Researcher: The surface this nanobody covers is a mostly helical face of an acyl carrier protein from Pseudomonadota, with a hydrophobic patch beside an acidic stretch.

The target sequence is MQDPTIPERNDTRLESWLIDKVAAYVRQPRDAILPDRPLTEYGLDSVYALTLIGDIEDHLGLRLEPTVIWDFPTVSALSAELIRVQRETAPQA

The starting binder is QVQLVESGGGLVQAGGSLRLSCTASGRTDSIKEIAWFRQAPGKEREFLATVNWRRGRTYYMDSVKGRFTISRDKGKNTVYLQMDSLKPEDTAVYYCTAIASIGGLVFYWGQGTQVTVSS

Folding the sequences together gives this model.
Amino acid sequence: MQDPTIPERNDTRLESWLIDKVAAYVRQPRDAILPDRPLTEYGLDSVYALTLIGDIEDHLGLRLEPTVIWDFPTVSALSAELIRVQRETAPQA
Amino acid sequence: QVQLVESGGGLVQAGGSLRLSCTASGRTDSIKEIAWFRQAPGKEREFLATVNWRRGRTYYMDSVKGRFTISRDKGKNTVYLQMDSLKPEDTAVYYCTAIASIGGLVFYWGQGTQVTVSS
Repeated sequence: MQDPTIPERNDTRLESWLIDKVAAYVRQPRDAILPDRPLTEYGLDSVYALTLIGDIEDHLGLRLEPTVIWDFPTVSALSAELIRVQRETAPQA
Repeated sequence: QVQLVESGGGLVQAGGSLRLSCTASGRTDSIKEIAWFRQAPGKEREFLATVNWRRGRTYYMDSVKGRFTISRDKGKNTVYLQMDSLKPEDTAVYYCTAIASIGGLVFYWGQGTQVTVSS
């Protein structure tokens, strides 16, 4: 049984968006992008990785430390961290 | 496609300053990042700094952080590298590169500009 308290919508949308973005970057079908595989295995290192951070900042309206991609180097890890950051910066009114 | 032309290299004394320029032309609307690399004789090409084209966010490698400043002027399609407190070990050919989104990410490289720092 799935945990019903996990927000399904944000997790799914962001991970899917990251997969699409990485796939476009490396000119592969989205099926070739595995969420648990290190991004460097697709050739996304150094300036490619910093380029992706810029797209994420634009997409989410966030400011991110560039090191976030080294600390969370898979689509699944990165998407989870981004969701955590969004929750920490979201208004709680 | 994107073309890049570097300028501003030259000979300078240790402790001195130089300002490099990189002017982009062509499909400049496709540019996502502009970066500076350098290559000293017999060494591998070294990434130094980058600026995000849309947002202006910068990132510096530790070897140049605090001494080098990257900036951009989108109106002139130009990126600058201000190099202060230069050391003989900064002697290299300096390359600008553009990372553009044209059916995937593509790197474009300039021809390079020589920087020589004498002691």

Modeller: Numbering runs sequentially along each chain, without an antibody scheme. Every structure and outcome here is a computed prediction rather than a measurement.

Researcher: What does I99V do in CDR3?

Modeller: Predicted affinity rises. Binder Ile99 rests on target Val47 and Thr51, and valine keeps both while adding Tyr48. The shorter side chain may let the surfaces settle closer. This variant becomes the parent, the design that further mutations build on.

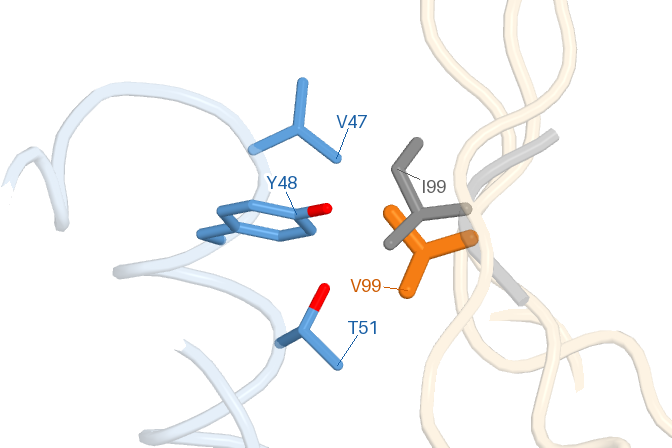
I99V beside target Val47, Tyr48 and Thr51, with the old side chain gray, the new one orange and target residues blue. These views use one predicted model apiece and draw its polar contacts as dashes; the text counts only contacts that most of the models share.

Researcher: And E33I, in CDR1?

Modeller: It comes out behind in the prediction. Binder Glu33 lies against target Val47 and Thr51. Isoleucine might seem to suit those neighbours, yet the variant has no reliable placement, and the contacts don't explain why.

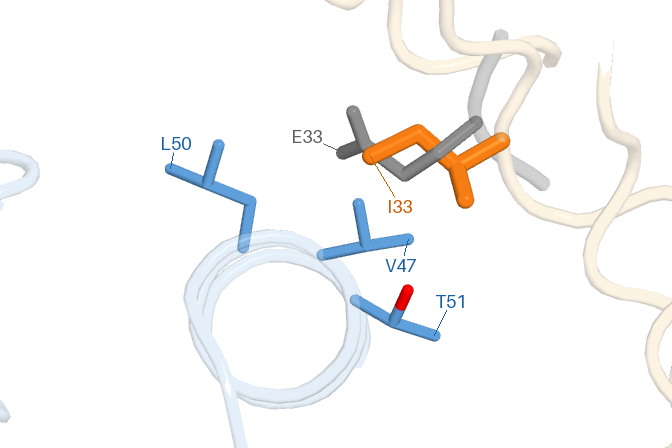
E33I with target Val47, Leu50 and Thr51.

Researcher: What about Y59R+L105V?

Modeller: Computed binding goes down sharply. In the parent, CDR2's Tyr59 covers target Leu50 and Pro66, while CDR3's Leu105 touches target Tyr25 and hydrogen-bonds to Arg27 through its backbone. The variant's pose is uncertain, and either mutation could be responsible.

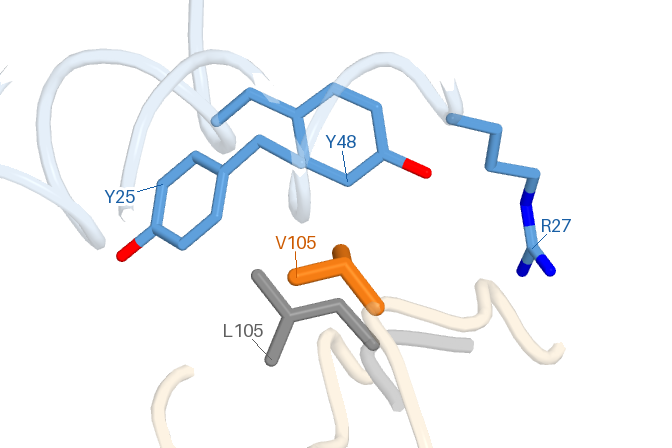
L105V laid onto the parent's pose, with target Tyr25, Arg27 and Tyr48.

Researcher: How does S101L fare in CDR3?

Modeller: Predicted affinity is essentially unchanged. Neither serine nor leucine makes a lasting contact with the target, so the parent stays.

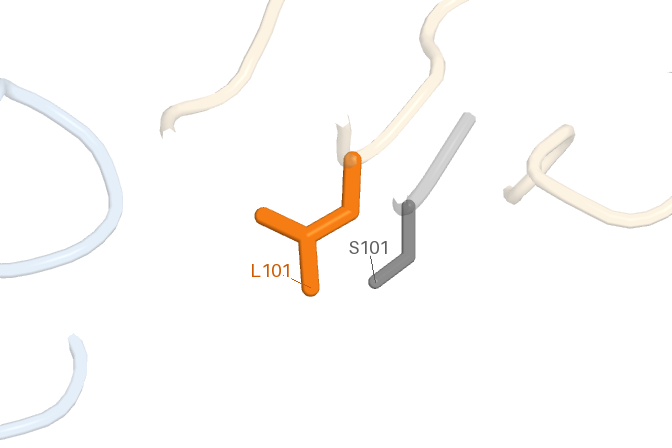
S101L, with no target residue near enough to draw.

Researcher: What happens with R57K, in CDR2?

Modeller: Predicted affinity falls. Like the arginine, lysine forms a salt bridge with target Glu57 and a hydrogen bond to the Leu64 backbone, and it also leans on Glu57. However, binder Val99 loses target Tyr48, so a small shift across the interface may be the cost.

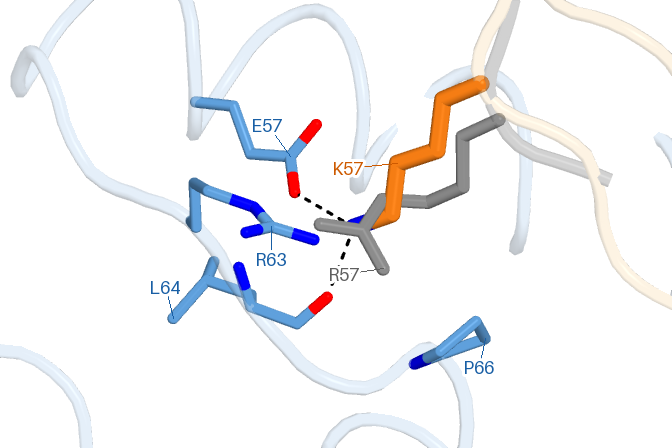
R57K with target Glu57, Arg63, Leu64 and Pro66.

Researcher: And K32E, in CDR1?

Modeller: That lands far behind in the prediction. Binder Lys32 rests on target Thr51 and forms a salt bridge with Asp55. Glutamate would put like charges together, which probably explains why no dependable pose emerges.

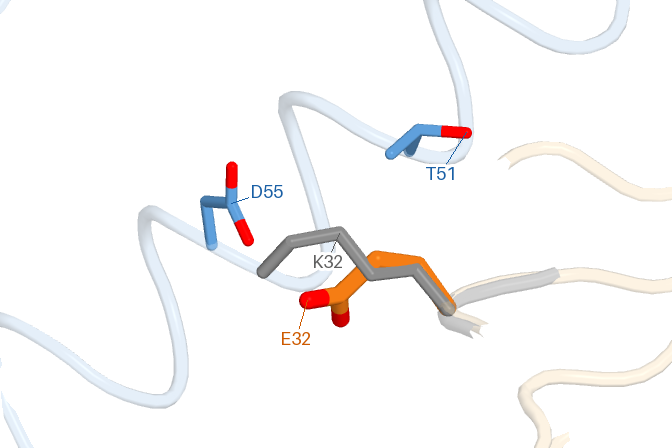
K32E laid onto the parent's pose, with target Thr51 and Asp55.

Researcher: What does R54M+L105F give?

Modeller: Computed binding goes down. Methionine cannot replace the salt bridge from CDR2's Arg54 to target Asp58, and phenylalanine brings a rigid ring where binder Leu105 meets target Tyr25. With the pose in doubt, their effects can't be separated.

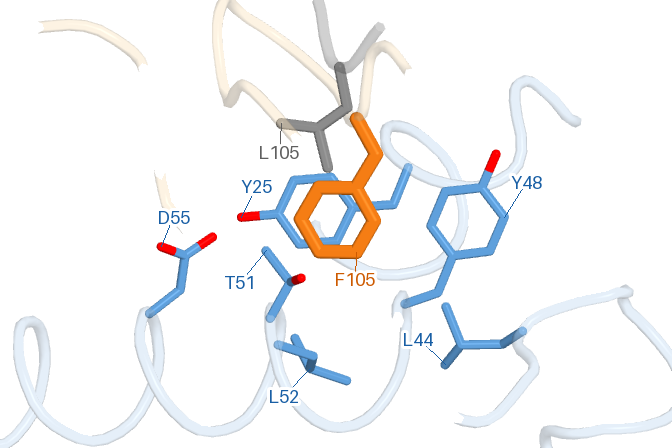
L105F with target Tyr25, Leu44, Tyr48 and Thr51.

Researcher: And E33P+L105I?

Modeller: Predicted affinity falls steeply, and the binder has no convincing placement. Proline could strain CDR1 where Glu33 meets target Val47 and Thr51, while isoleucine branches closer to the backbone than leucine and could fit less well against target Tyr25. Either or both may matter.

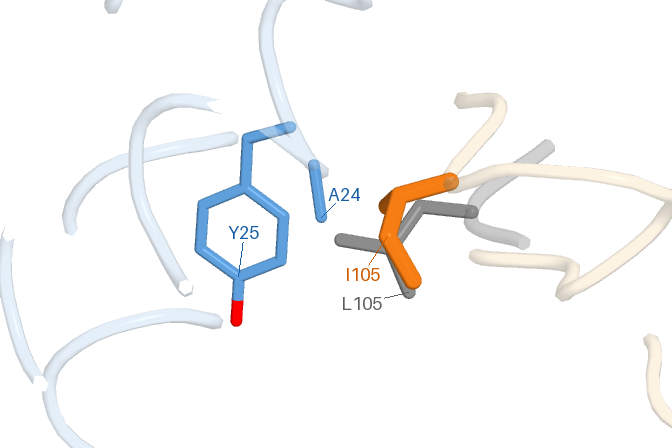
L105I with target Ala24 and Tyr25.

Researcher: What about F107Q, in CDR3?

Modeller: It comes out ahead in the prediction and becomes the parent. Binder Phe107 touches target Val47 and Tyr48, whereas glutamine keeps only Tyr48. A flexible polar side chain may suit the rim of this patch, though the contacts alone don't account for the gain.

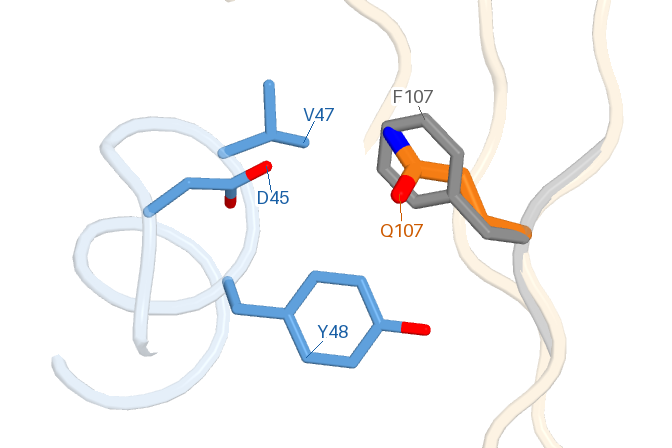
F107Q with target Asp45, Val47 and Tyr48.

Researcher: How does S101L do on this parent?

Modeller: This time computed binding goes up, and it is carried forward. Leucine grazes target Tyr25, where serine has no stable contact. Binder Leu105 also gains a backbone-to-backbone hydrogen bond with Tyr25, while framework Phe47 loses target Ser46. Gln107 is the only sequence difference from the earlier attempt, so it may let CDR3 sit differently.

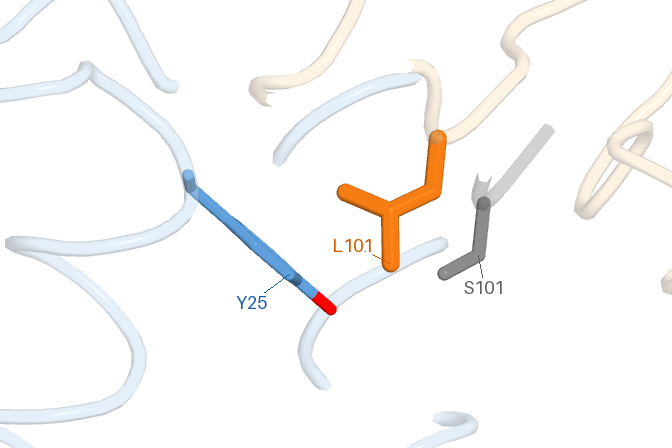
S101L with target Tyr25.

Researcher: What does R55N+R57N do to CDR2?

Modeller: Predicted affinity rises, and both mutations are kept. Binder Arg55 gives up salt bridges to target Glu57 and Asp58, while Asn55 touches and hydrogen-bonds to Asp58. Binder Arg57 gives up its bridge to Glu57 and a hydrogen bond to the target's Leu50 backbone, while Asn57 hydrogen-bonds to Glu57 and rests on target Arg63.

Elsewhere, binder Lys32 reaches target Tyr25, and the backbone of binder Thr58 bonds to Arg63. Shorter, neutral side chains may let the loop approach that positive residue, but neither mutation can take the credit alone.

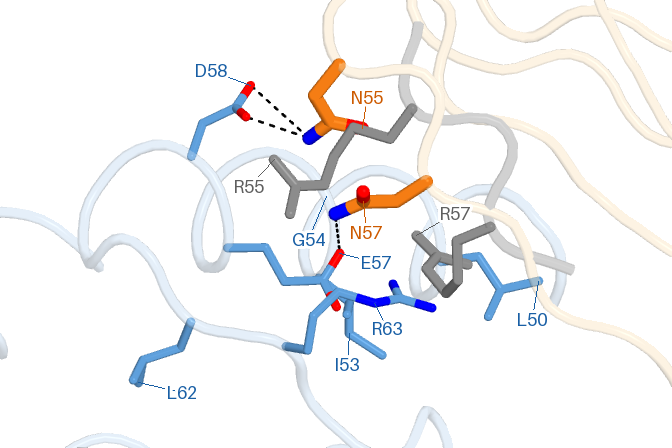
R55N+R57N with target Leu50, Glu57, Asp58 and Arg63.

Researcher: And Y59R by itself?

Modeller: The variant comes out behind in the prediction. Binder Tyr59 sits on target Pro66. Arginine keeps that contact and adds a salt bridge to Glu57 and a hydrogen bond to the Leu64 backbone, but it also approaches target Arg63. Repulsion there, or losing the ring, may outweigh the new bonds.

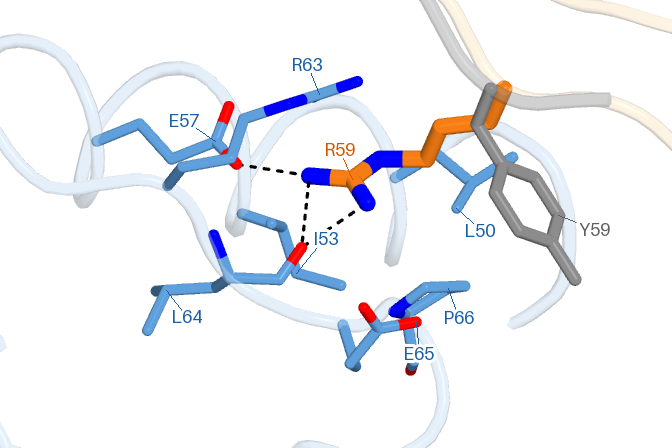
Y59R with target Glu57, Arg63, Leu64 and Pro66.

Researcher: What about K32L?

Modeller: Computed binding goes down. Leucine preserves the lysine's packing on target Tyr25 and Thr51 but loses the salt bridge to Asp55. Together with K32E, this suggests that the positive charge matters.

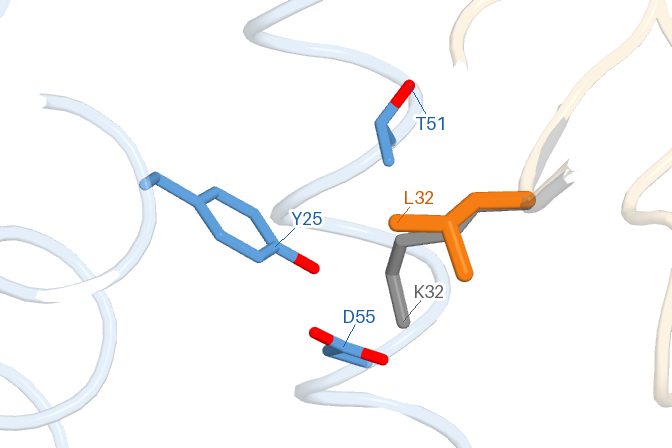
K32L with target Tyr25, Thr51 and Asp55.

Researcher: How does A35R+R54Y fare?

Modeller: Predicted affinity falls a long way, with no trustworthy pose. CDR1's small Ala35 touches target Val47, so arginine could crowd a charge into that hydrophobic spot. Tyrosine also removes binder Arg54's bridge to target Asp58. The two effects remain entangled.

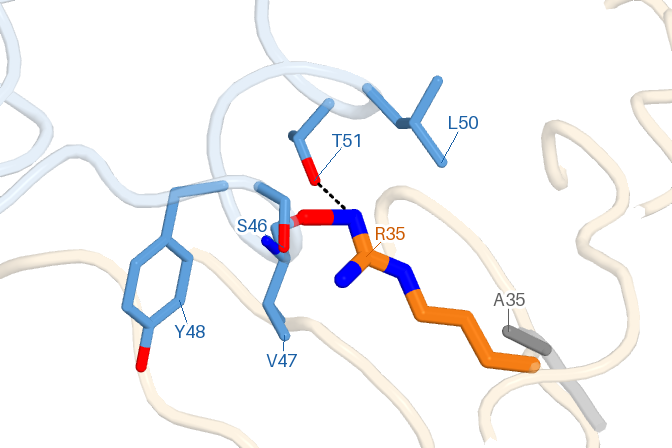
A35R with target Ser46, Val47, Tyr48, Leu50 and Thr51.

Researcher: And N55L+G103R?

Modeller: The pair comes out ahead in the prediction and forms the new parent. Binder Leu55 trades asparagine's hydrogen bond to target Asp58 for packing against both Glu57 and Asp58. In CDR3, Gly103 only brushes target Ala24 and Arg27, whereas Arg103 lies against Arg27 and hydrogen-bonds to it through the backbone. Binder Lys32 loses target Tyr25. The added packing may offset having two arginines close together, though each mutation's share is unknown.

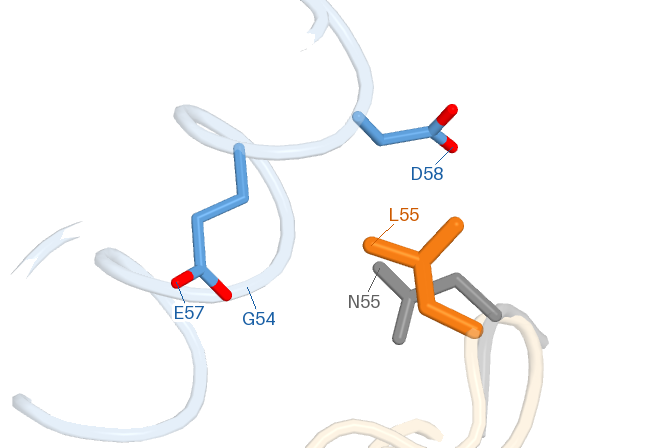
N55L with target Gly54, Glu57 and Asp58.

Researcher: What does L105W do?

Modeller: Computed binding goes down a great deal. Binder Leu105 nestles against target Tyr25 and Tyr48, with a backbone hydrogen bond to Tyr25. Tryptophan leaves the pose unresolved, perhaps because it is too bulky for that space.

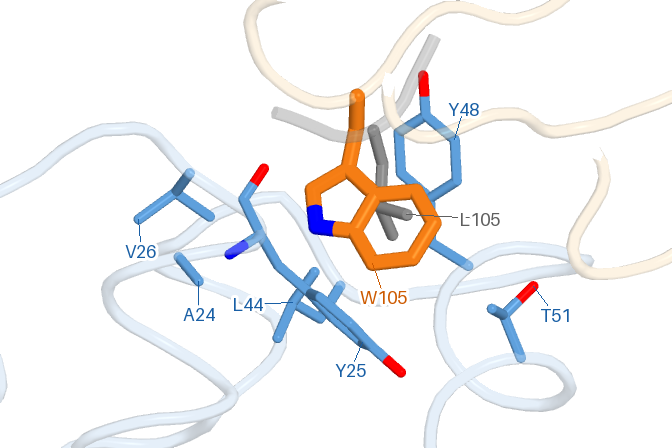
L105W laid onto the parent's pose, with target Tyr25, Leu44 and Tyr48.

Researcher: And L105G?

Modeller: It too finishes far behind in the prediction, without a reliable pose. Glycine removes the side chain that meets target Tyr25 and Tyr48 and may loosen the loop. The site seems to need leucine's size and shape, which also fits the paired variants with valine, isoleucine and phenylalanine.

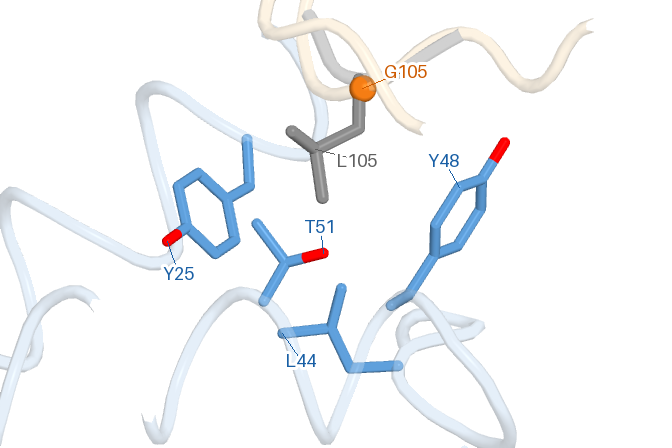
L105G laid onto the parent's pose, with target Tyr25, Leu44 and Tyr48.

Researcher: Which design is best overall?

Modeller: The one carrying R55L+R57N+I99V+S101L+G103R+F107Q relative to the start. Its predicted affinity is far higher, and its interface is modelled with confidence.

Its sequence is QVQLVESGGGLVQAGGSLRLSCTASGRTDSIKEIAWFRQAPGKEREFLATVNWRLGNTYYMDSVKGRFTISRDKGKNTVYLQMDSLKPEDTAVYYCTAVALIRGLVQYWGQGTQVTVSS

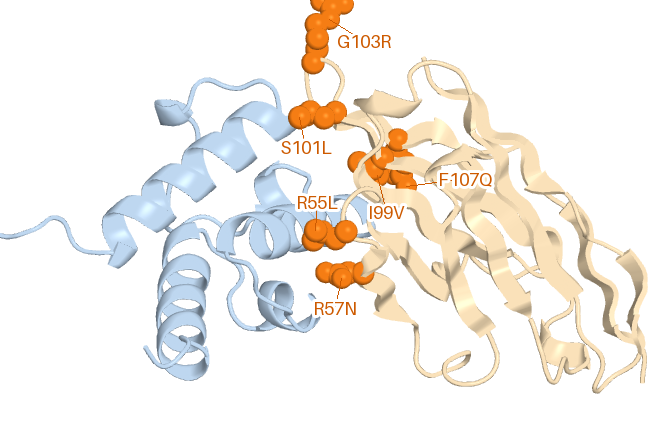
The whole final complex, with the target pale blue, the binder pale orange and side chains that differ from the start as orange spheres.

Researcher: So what does this target want from a binder?

Modeller: The predictions favor closely fitted packing over target Tyr25, Val47, Tyr48 and Thr51, supplied by the binder's Val99, Leu101 and especially Leu105, with polar Gln107 at the rim. Binder Glu33 and Ala35 are retained against Val47, though the evidence for alanine comes only from a paired variant. Binder Phe37, Phe47 and Thr50 also cover target Val47 and Leu50, but are never varied.

Along the acidic stretch, the predictions favor a positive Lys32 facing target Asp55 and probably Arg54 facing Asp58, although Arg54 changes only in pairs. Nearby they prefer neutral binder residues: Leu55 against target Glu57 and Asp58, Asn57 between Glu57 and Arg63, and Tyr59 on Pro66. Binder Arg103 is accommodated beside target Arg27, with its own contribution unresolved.

They argue against removing or reversing the charge at binder position 32, making position 105 much larger or smaller, and placing arginine at 59 near target Arg63. On this surface, an extra salt bridge does not by itself mean better predicted binding.